Nanobody substitutions against a glutaredoxin domain-containing protein

The target is a glutaredoxin domain-containing protein from Caudoviricetes.

Target sequence: MSYLVYGKENCKFCTAAKNLLDAKGKKYTYKQIGVDTTKEELLEFCQEFGVIPRTVPQIFCDSFGEMDYIGGFEELEKAIKFDI

Starting nanobody, numbered sequentially rather than by an antibody scheme: QVQLQESGGGLVQAGGSLRLSCAASGHTSSIRAMGWFRQAPGKEREFVGAIRWSSGSTSYADSVKDRFTISRDNAKNTVYLEMNNLKPEDTAVYYCAALSGKRGLFYVPEFYDYWGQGTQVTVSS

Predicted starting complex, target first:
């Protein structure tokens, strides 16, 4: 199980998401828009899930061999408490 | 709206088998995954397994892996949970759930939009 976080510099909830994943001992990849990826690449990826990425962070999880869309920090908080 | 109805629960001796069914009706074209959850008295609802609608891919909790199998019949919009080598600790109310929203950790019950009423499975020693 591995998380994927898209974020920006100076993003309060992006930092909170990383801190939460670190505190729970979860593996994750962080991609900074404009550094590690482009806005266009994020948009194309989110289209696979029917999502328009209007905010950051955008968080995904590769669990059981398939990628799932979580949402933002609030959704990550909900998801992480049901860790398997 | 989607409606879910579980069936097939009952009393079985340890080592036995049961097959649960979950029939979906209504706006079933919106379903992205179907999940099975269970809740024993005094415990929180836990993930049992799920099937992704488009790929047919299945996933299971470690406690039931190799004993439980999820399958589907797309013509009937029905999902099955075949439970083999049942143990007393499998005793619970089993719930079927449907994920139709864009968000979806399929092992997290809060992401499921629709729930059945549950069917009791009791495994005696």
């Amino acid at each position: 199980m591995s998380y994927l976080v898209y974020g920006k510099e100076n993003c309060k909830f992006c930092t909170a998401a990383k801190n939460l994943l670190d505190a729970k001992g979860k593996k994750y990849t962080y991609k900074q828009i404009g550094v590690d990826t482009t806005k266009e690449e994020l948009l194309e990826f989110c289209q696979e899930f029917g999502v328009i990425p209007r905010t950051v962070p955008q968080i995904f999880c590769d669990s059981f061999g398939e990628m799932d869309y979580i949402g933002g920090f609030e959704e990550l908080e909900k998801a992480i408490k049901f860790d398997i | 709206q989607v409606q879910l109805q579980e069936s097939g629960g009952g009393l079985v001796q340890a080592g036995g088998s049961l097959r649960l069914s979950c029939a979906a009706s209504g706006h079933t074209s919106s379903i992205r995954a179907m999940g099975w959850f269970r809740q024993a008295p005094g415990k929180e609802r836990e993930f049992v397994g799920a099937i992704r609608w488009s790929s047919g891919s299945t996933s299971y909790a470690d406690s039931v892996k190799d004993r439980f199998t999820i399958s589907r019949d797309n013509a009937k919009n029905t999902v099955y949970l075949e439970m083999n080598n049942l143990k007393p600790e499998d005793t619970a109310v089993y719930y079927c759930a449907a994920l139709s929203g864009k968000r979806g950790l399929f092992y997290v019950p809060e992401f499921y939009d629709y729930w059945g009423q549950g069917t009791q499975v009791t495994v005696s020693s």

All structures and outcomes here are computed, not measured.

The starting nanobody is the first template. Its Ser30 in CDR1 has no lasting target contact, while Ser59 in CDR2 rests against target Phe64. Does S30D+S59G sacrifice binding strength?

Prediction: No, strength improves greatly, and this design becomes the template. Asp30 finds no steady partner and Gly59 only grazes Phe64, but binder Leu105 and Phe111 gain contacts with target Asp68 and Lys78, respectively. The binder may settle better, though neither substitution can be credited alone.

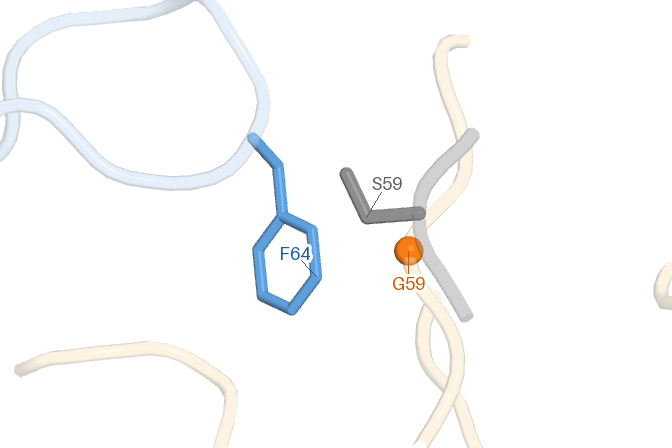
S59G beside target Phe64, with the old side chain gray, the new one orange and the target blue. In every panel, a dashed line is a polar contact in that particular model; a bond that most other predictions lack is treated as absent in the text.

Binder Phe111 in CDR3 lies against Glu75, Lys78 and Ala79 on a target helix. Would F111S bind more weakly than the template, or more strongly?

Prediction: Much more weakly, most likely. Ser111 holds no steady contact, probably because it is too small and polar to cover the helix as the ring does.

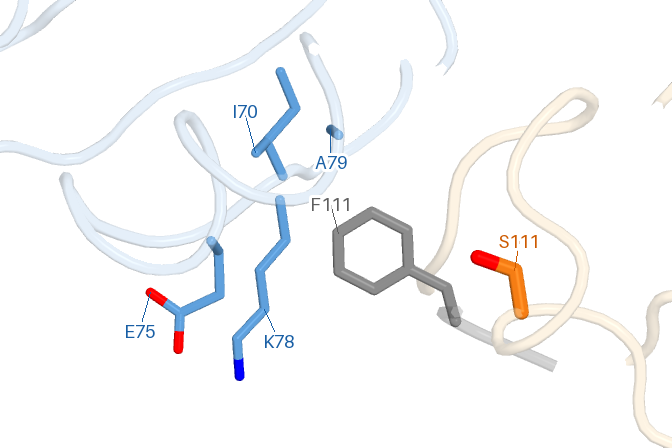
F111S with target Ile70, Glu75, Lys78 and Ala79.

Binder Ser57 in CDR2 hydrogen-bonds to target Glu66, while Arg103 in CDR3 touches target Tyr69 and forms a salt bridge with Glu75. Would S57N+R103W be worth keeping?

Prediction: No, binding declines. Asn57 retains the hydrogen bond, and Trp103 meets Tyr69 but loses Glu75. The missing charge pair is a plausible cause, although the two substitutions are not separated.

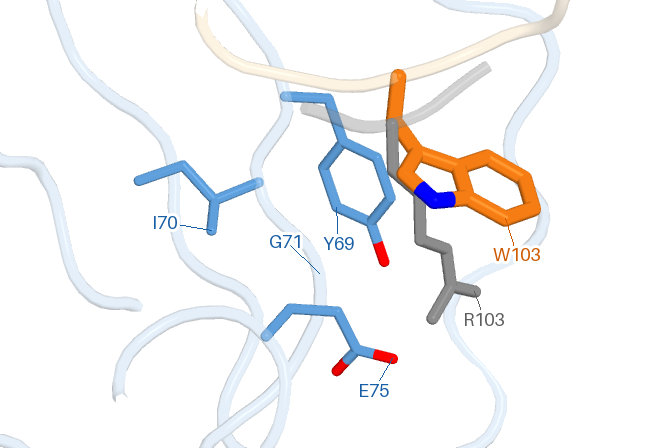
R103W with target Tyr69, Ile70, Gly71 and Glu75.

Binder Val108 in CDR3 nestles against target Ala79 and Phe82. Does V108M sacrifice binding strength?

Prediction: Yes, a great deal. Met108 has no stable contact, the binder shifts, and hydrogen bonds to target Glu66 and Gly50 disappear. The longer side chain probably does not fit where valine sits.

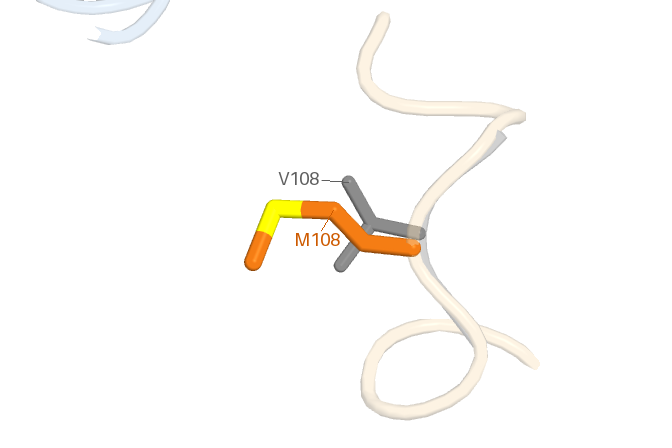
V108M, with the old binder laid onto the new pose.

Binder Lys102 in CDR3 leans on target Gly50 and hydrogen-bonds to its backbone. Would K102S bind more weakly or more strongly?

Prediction: Probably neither; the two are roughly equal, and the template stays. Ser102 only brushes target Phe49, Gly50, Val51 and Tyr69, suggesting that lysine's hold on this loop contributes little.

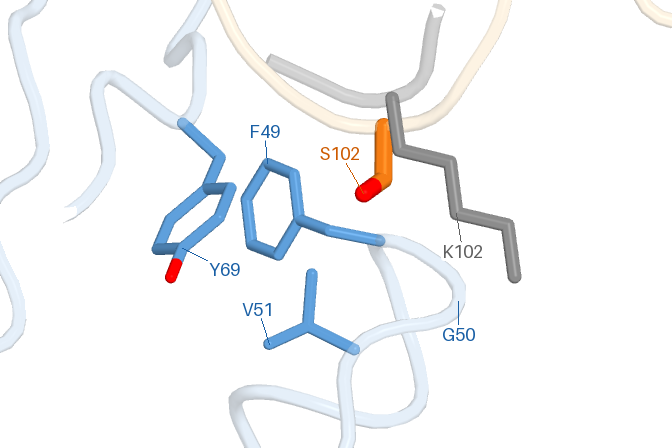
K102S with target Phe49, Gly50, Val51 and Tyr69.

The template still has Val108 against target Ala79 and Phe82. Would V108I be worth keeping?

Prediction: No, binding declines. Ile108 keeps both partners, while binder Tyr107 trades contact with target Ile84 for a hydrogen bond to Asp83. Taken with methionine, this suggests little room for anything larger than valine.

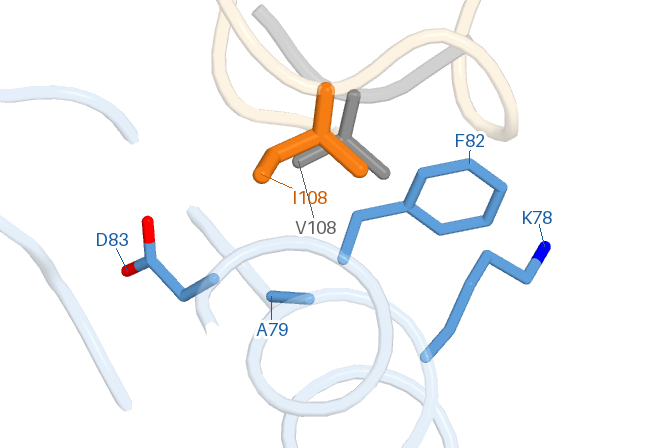
V108I with target Lys78, Ala79, Phe82 and Asp83.

Binder Phe106 in CDR3 makes only glancing contact with target Asp68. Does F106L sacrifice binding strength?

Prediction: No, strength improves, and Leu106 joins the template. It sits against target Phe64, while binder Arg103 reaches target Ile70 and Tyr107 reaches target Asp83. The smaller, more flexible hydrophobic side chain may help the loop settle.

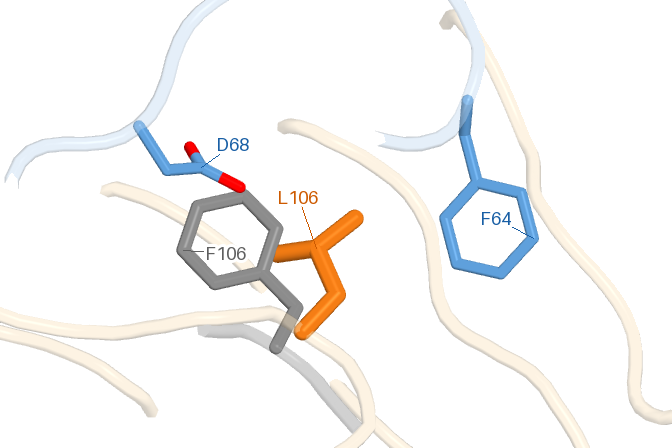
F106L with target Phe64 and Asp68.

Binder Ser55 in CDR2 hydrogen-bonds to target Glu66, and Glu110 in CDR3 touches target Phe82. Would S55P+E110L bind more weakly or more strongly?

Prediction: Probably neither, so the template is unchanged. Leu110 contacts target Lys78 and Phe82. Pro55 touches Glu66 but cannot donate a hydrogen bond, and Glu66 also loses its polar links to binder Arg52 and Ser57. Gains and losses may cancel.

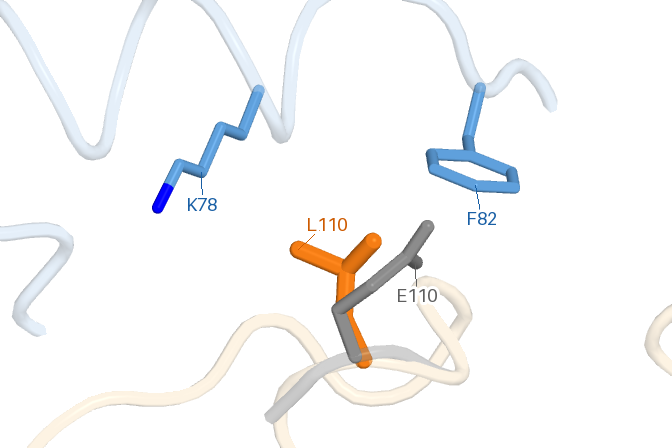
E110L with target Lys78 and Phe82.

In the template, Ser55 bonds to target Glu66 and Leu106 meets target Phe64. Would S55Y+L106F be worth keeping?

Prediction: No, binding declines sharply. Tyr55 gives up the hydrogen bond and finds no steady replacement. Phe106 also meets Phe64 here, so that contact alone does not explain leucine's earlier advantage. Both substitutions may contribute to the loss.

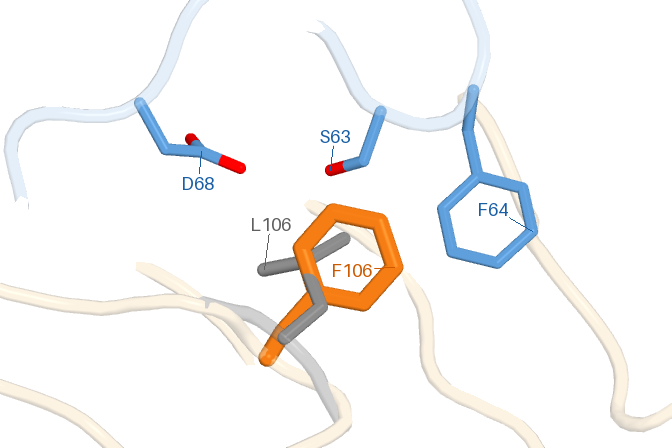
L106F with target Ser63, Phe64 and Asp68.

Binder Arg103 now lies along target Tyr69 and Ile70 and pairs with Glu75. Does R103Y sacrifice binding strength?

Prediction: Yes, strength is sacrificed. Tyr103 touches all three and adds target Gly71, but cannot form the salt bridge. Charge appears to matter more here than aromatic surface.

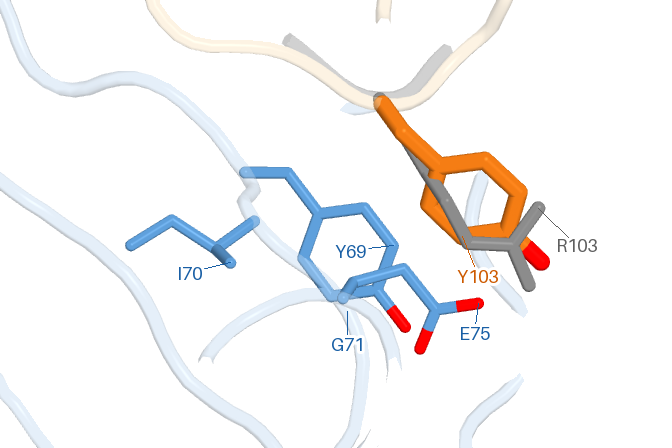
R103Y with target Tyr69, Ile70, Gly71 and Glu75.

Binder Gly104 in CDR3 shares a backbone-to-backbone hydrogen bond with Tyr69 on a target strand. Would G104R bind more weakly or more strongly?

Prediction: More strongly, most likely, and this design becomes the template. Arg104 rests against Tyr69, binder Lys102 moves from target Gly50 to Tyr69, and binder Arg103 gains packing and a backbone hydrogen bond with target Phe49. The benefit may come from this rearrangement as much as from the new side chain.

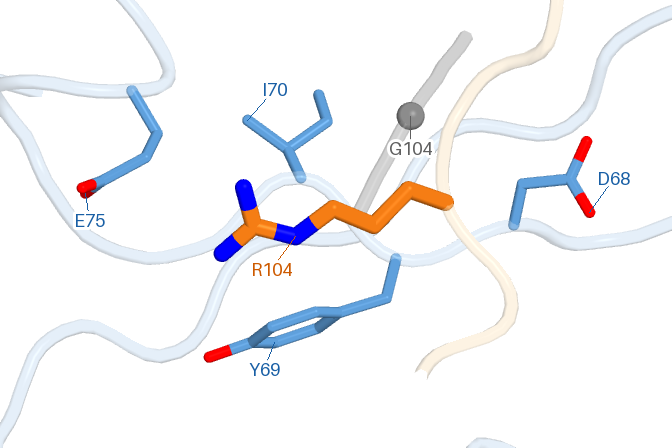
G104R with target Asp68, Tyr69, Ile70 and Glu75.

Binder Arg52 in CDR2 forms salt bridges with target Glu66 and Asp68 and hydrogen-bonds to the backbone of Ser63 and Phe64. Would R52P be worth keeping?

Prediction: No, binding declines steeply. The binder cannot be placed reliably, so there are no new contacts to interpret. Proline lacks arginine's charge and hydrogen-bond donors, and may also distort CDR2.

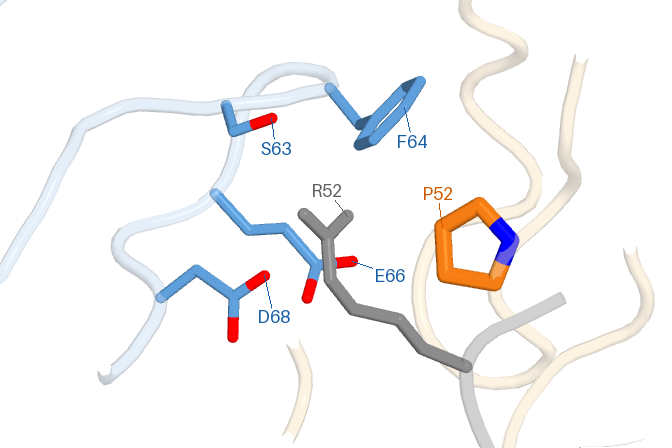
R52P with target Ser63, Phe64, Glu66 and Asp68.

The template's Arg52 pairs with target Glu66 and Asp68, and its Ser55 also bonds to Glu66. Does R52Y+S55H sacrifice binding strength?

Prediction: Yes, heavily. Tyr52 touches both acids and hydrogen-bonds to Asp68, while His55 bonds to Glu66. However, arginine's salt bridges and backbone bonds are gone, as is binder Ser57's bond to Glu66. Neutral donors seem a poor replacement for arginine, though His55 may share the blame.

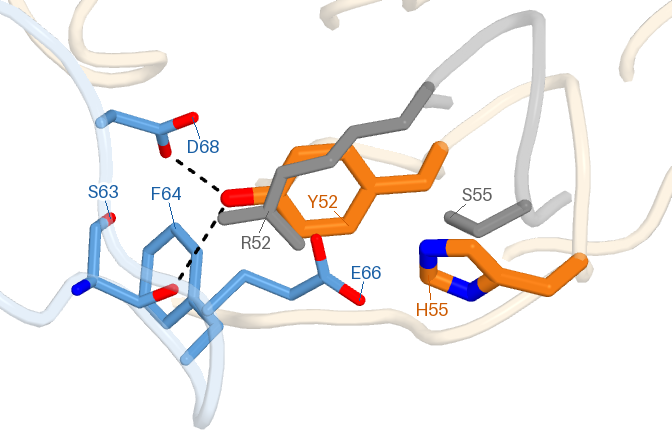
R52Y+S55H with target Ser63, Phe64, Glu66 and Asp68.

In the current template, Arg103 touches target Phe49, shares backbone hydrogen bonds with Phe49 and Tyr69, and extends its side chain to Glu66 and the Met67 backbone. Binder Tyr107 in CDR3 sits among target Met1, Phe82 and Ile84. Would R103D+Y107S bind more weakly or more strongly?

Prediction: Far more weakly, most likely. Asp103 keeps the backbone-to-backbone bonds but loses the Glu66 salt bridge and the Met67 bond. Ser107 touches Ile84 and bonds to the Phe82 backbone but misses Met1. Negative charge near an acidic strand and reduced hydrophobic cover could both hurt.

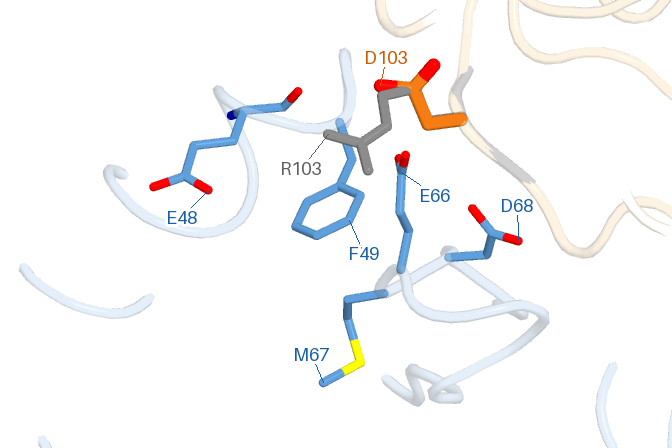
R103D with target Glu48, Phe49, Glu66, Met67 and Asp68.

Binder Arg103 still engages target Glu66 and Met67 through its charged tip. Would R103I be worth keeping?

Prediction: No, binding declines greatly. Ile103 preserves the packing against target Phe49 and the backbone bonds to Phe49 and Tyr69, which points to the lost salt bridge and Met67 bond as the likely cause.

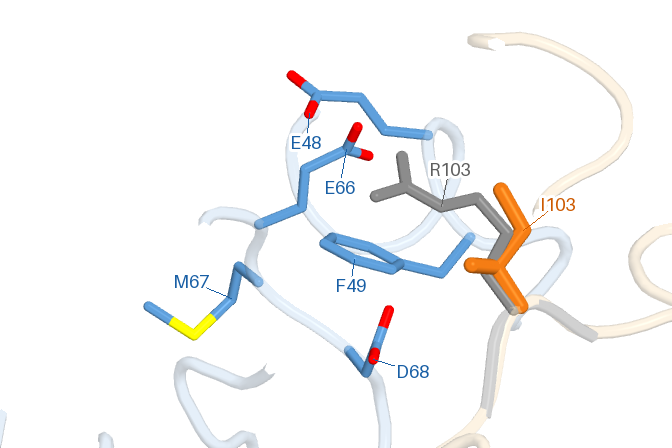
R103I with target Glu48, Phe49, Glu66, Met67 and Asp68.

Binder Phe111 now covers target Ile70, Glu75 and Ala79. Does F111Y sacrifice binding strength?

Prediction: Yes, by a wide margin. Tyr111 only skims those residues, and target Tyr69 loses its contact with binder Arg104 and its backbone bond to binder Leu105. The added hydroxyl may find neither room nor a partner, displacing the loop.

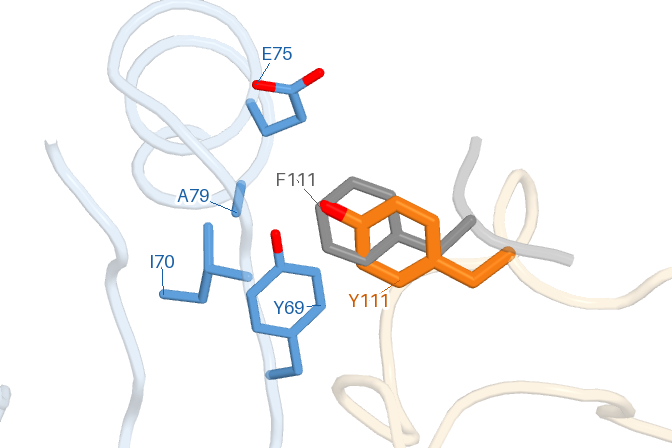
F111Y with target Tyr69, Ile70, Glu75 and Ala79.

The best design overall carries S30D+S59G+G104R+F106L. It has a confidently modelled interface and is predicted to bind far better than the starting nanobody.

Final sequence: QVQLQESGGGLVQAGGSLRLSCAASGHTSDIRAMGWFRQAPGKEREFVGAIRWSSGSTGYADSVKDRFTISRDNAKNTVYLEMNNLKPEDTAVYYCAALSGKRRLLYVPEFYDYWGQGTQVTVSS

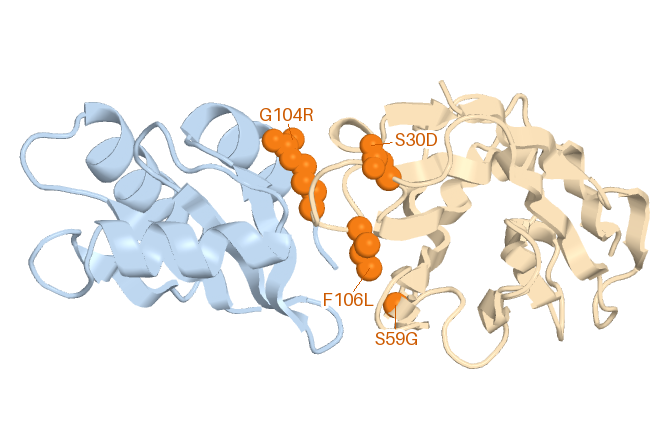
The final complex, with the target pale blue, the binder pale orange and the side chains that differ from the start as orange spheres.

Against this target, the predictions favor positive charge facing the acidic strand that holds Glu66 and Asp68. Binder Arg52 and Arg103 supply it, with Ser55 and Ser57 adding hydrogen bonds to Glu66. Arginine is also favored over glycine at binder position 104, beside target Tyr69, whose backbone pairs with CDR3.

They also favor a closely fitted hydrophobic CDR3: valine at 108 against target Ala79 and Phe82, phenylalanine at 111 against the helix, and leucine over phenylalanine at 106. Binder Leu105, Tyr107 and Pro109 extend this surface, though their individual contributions are untested. Binder Asp30 and Gly59 are supported only as a pair, and position 102 tolerates serine in an earlier template. The changes to avoid, by these predictions, are replacing arginine at 52 or 103, enlarging 108, and making 111 smaller or more polar.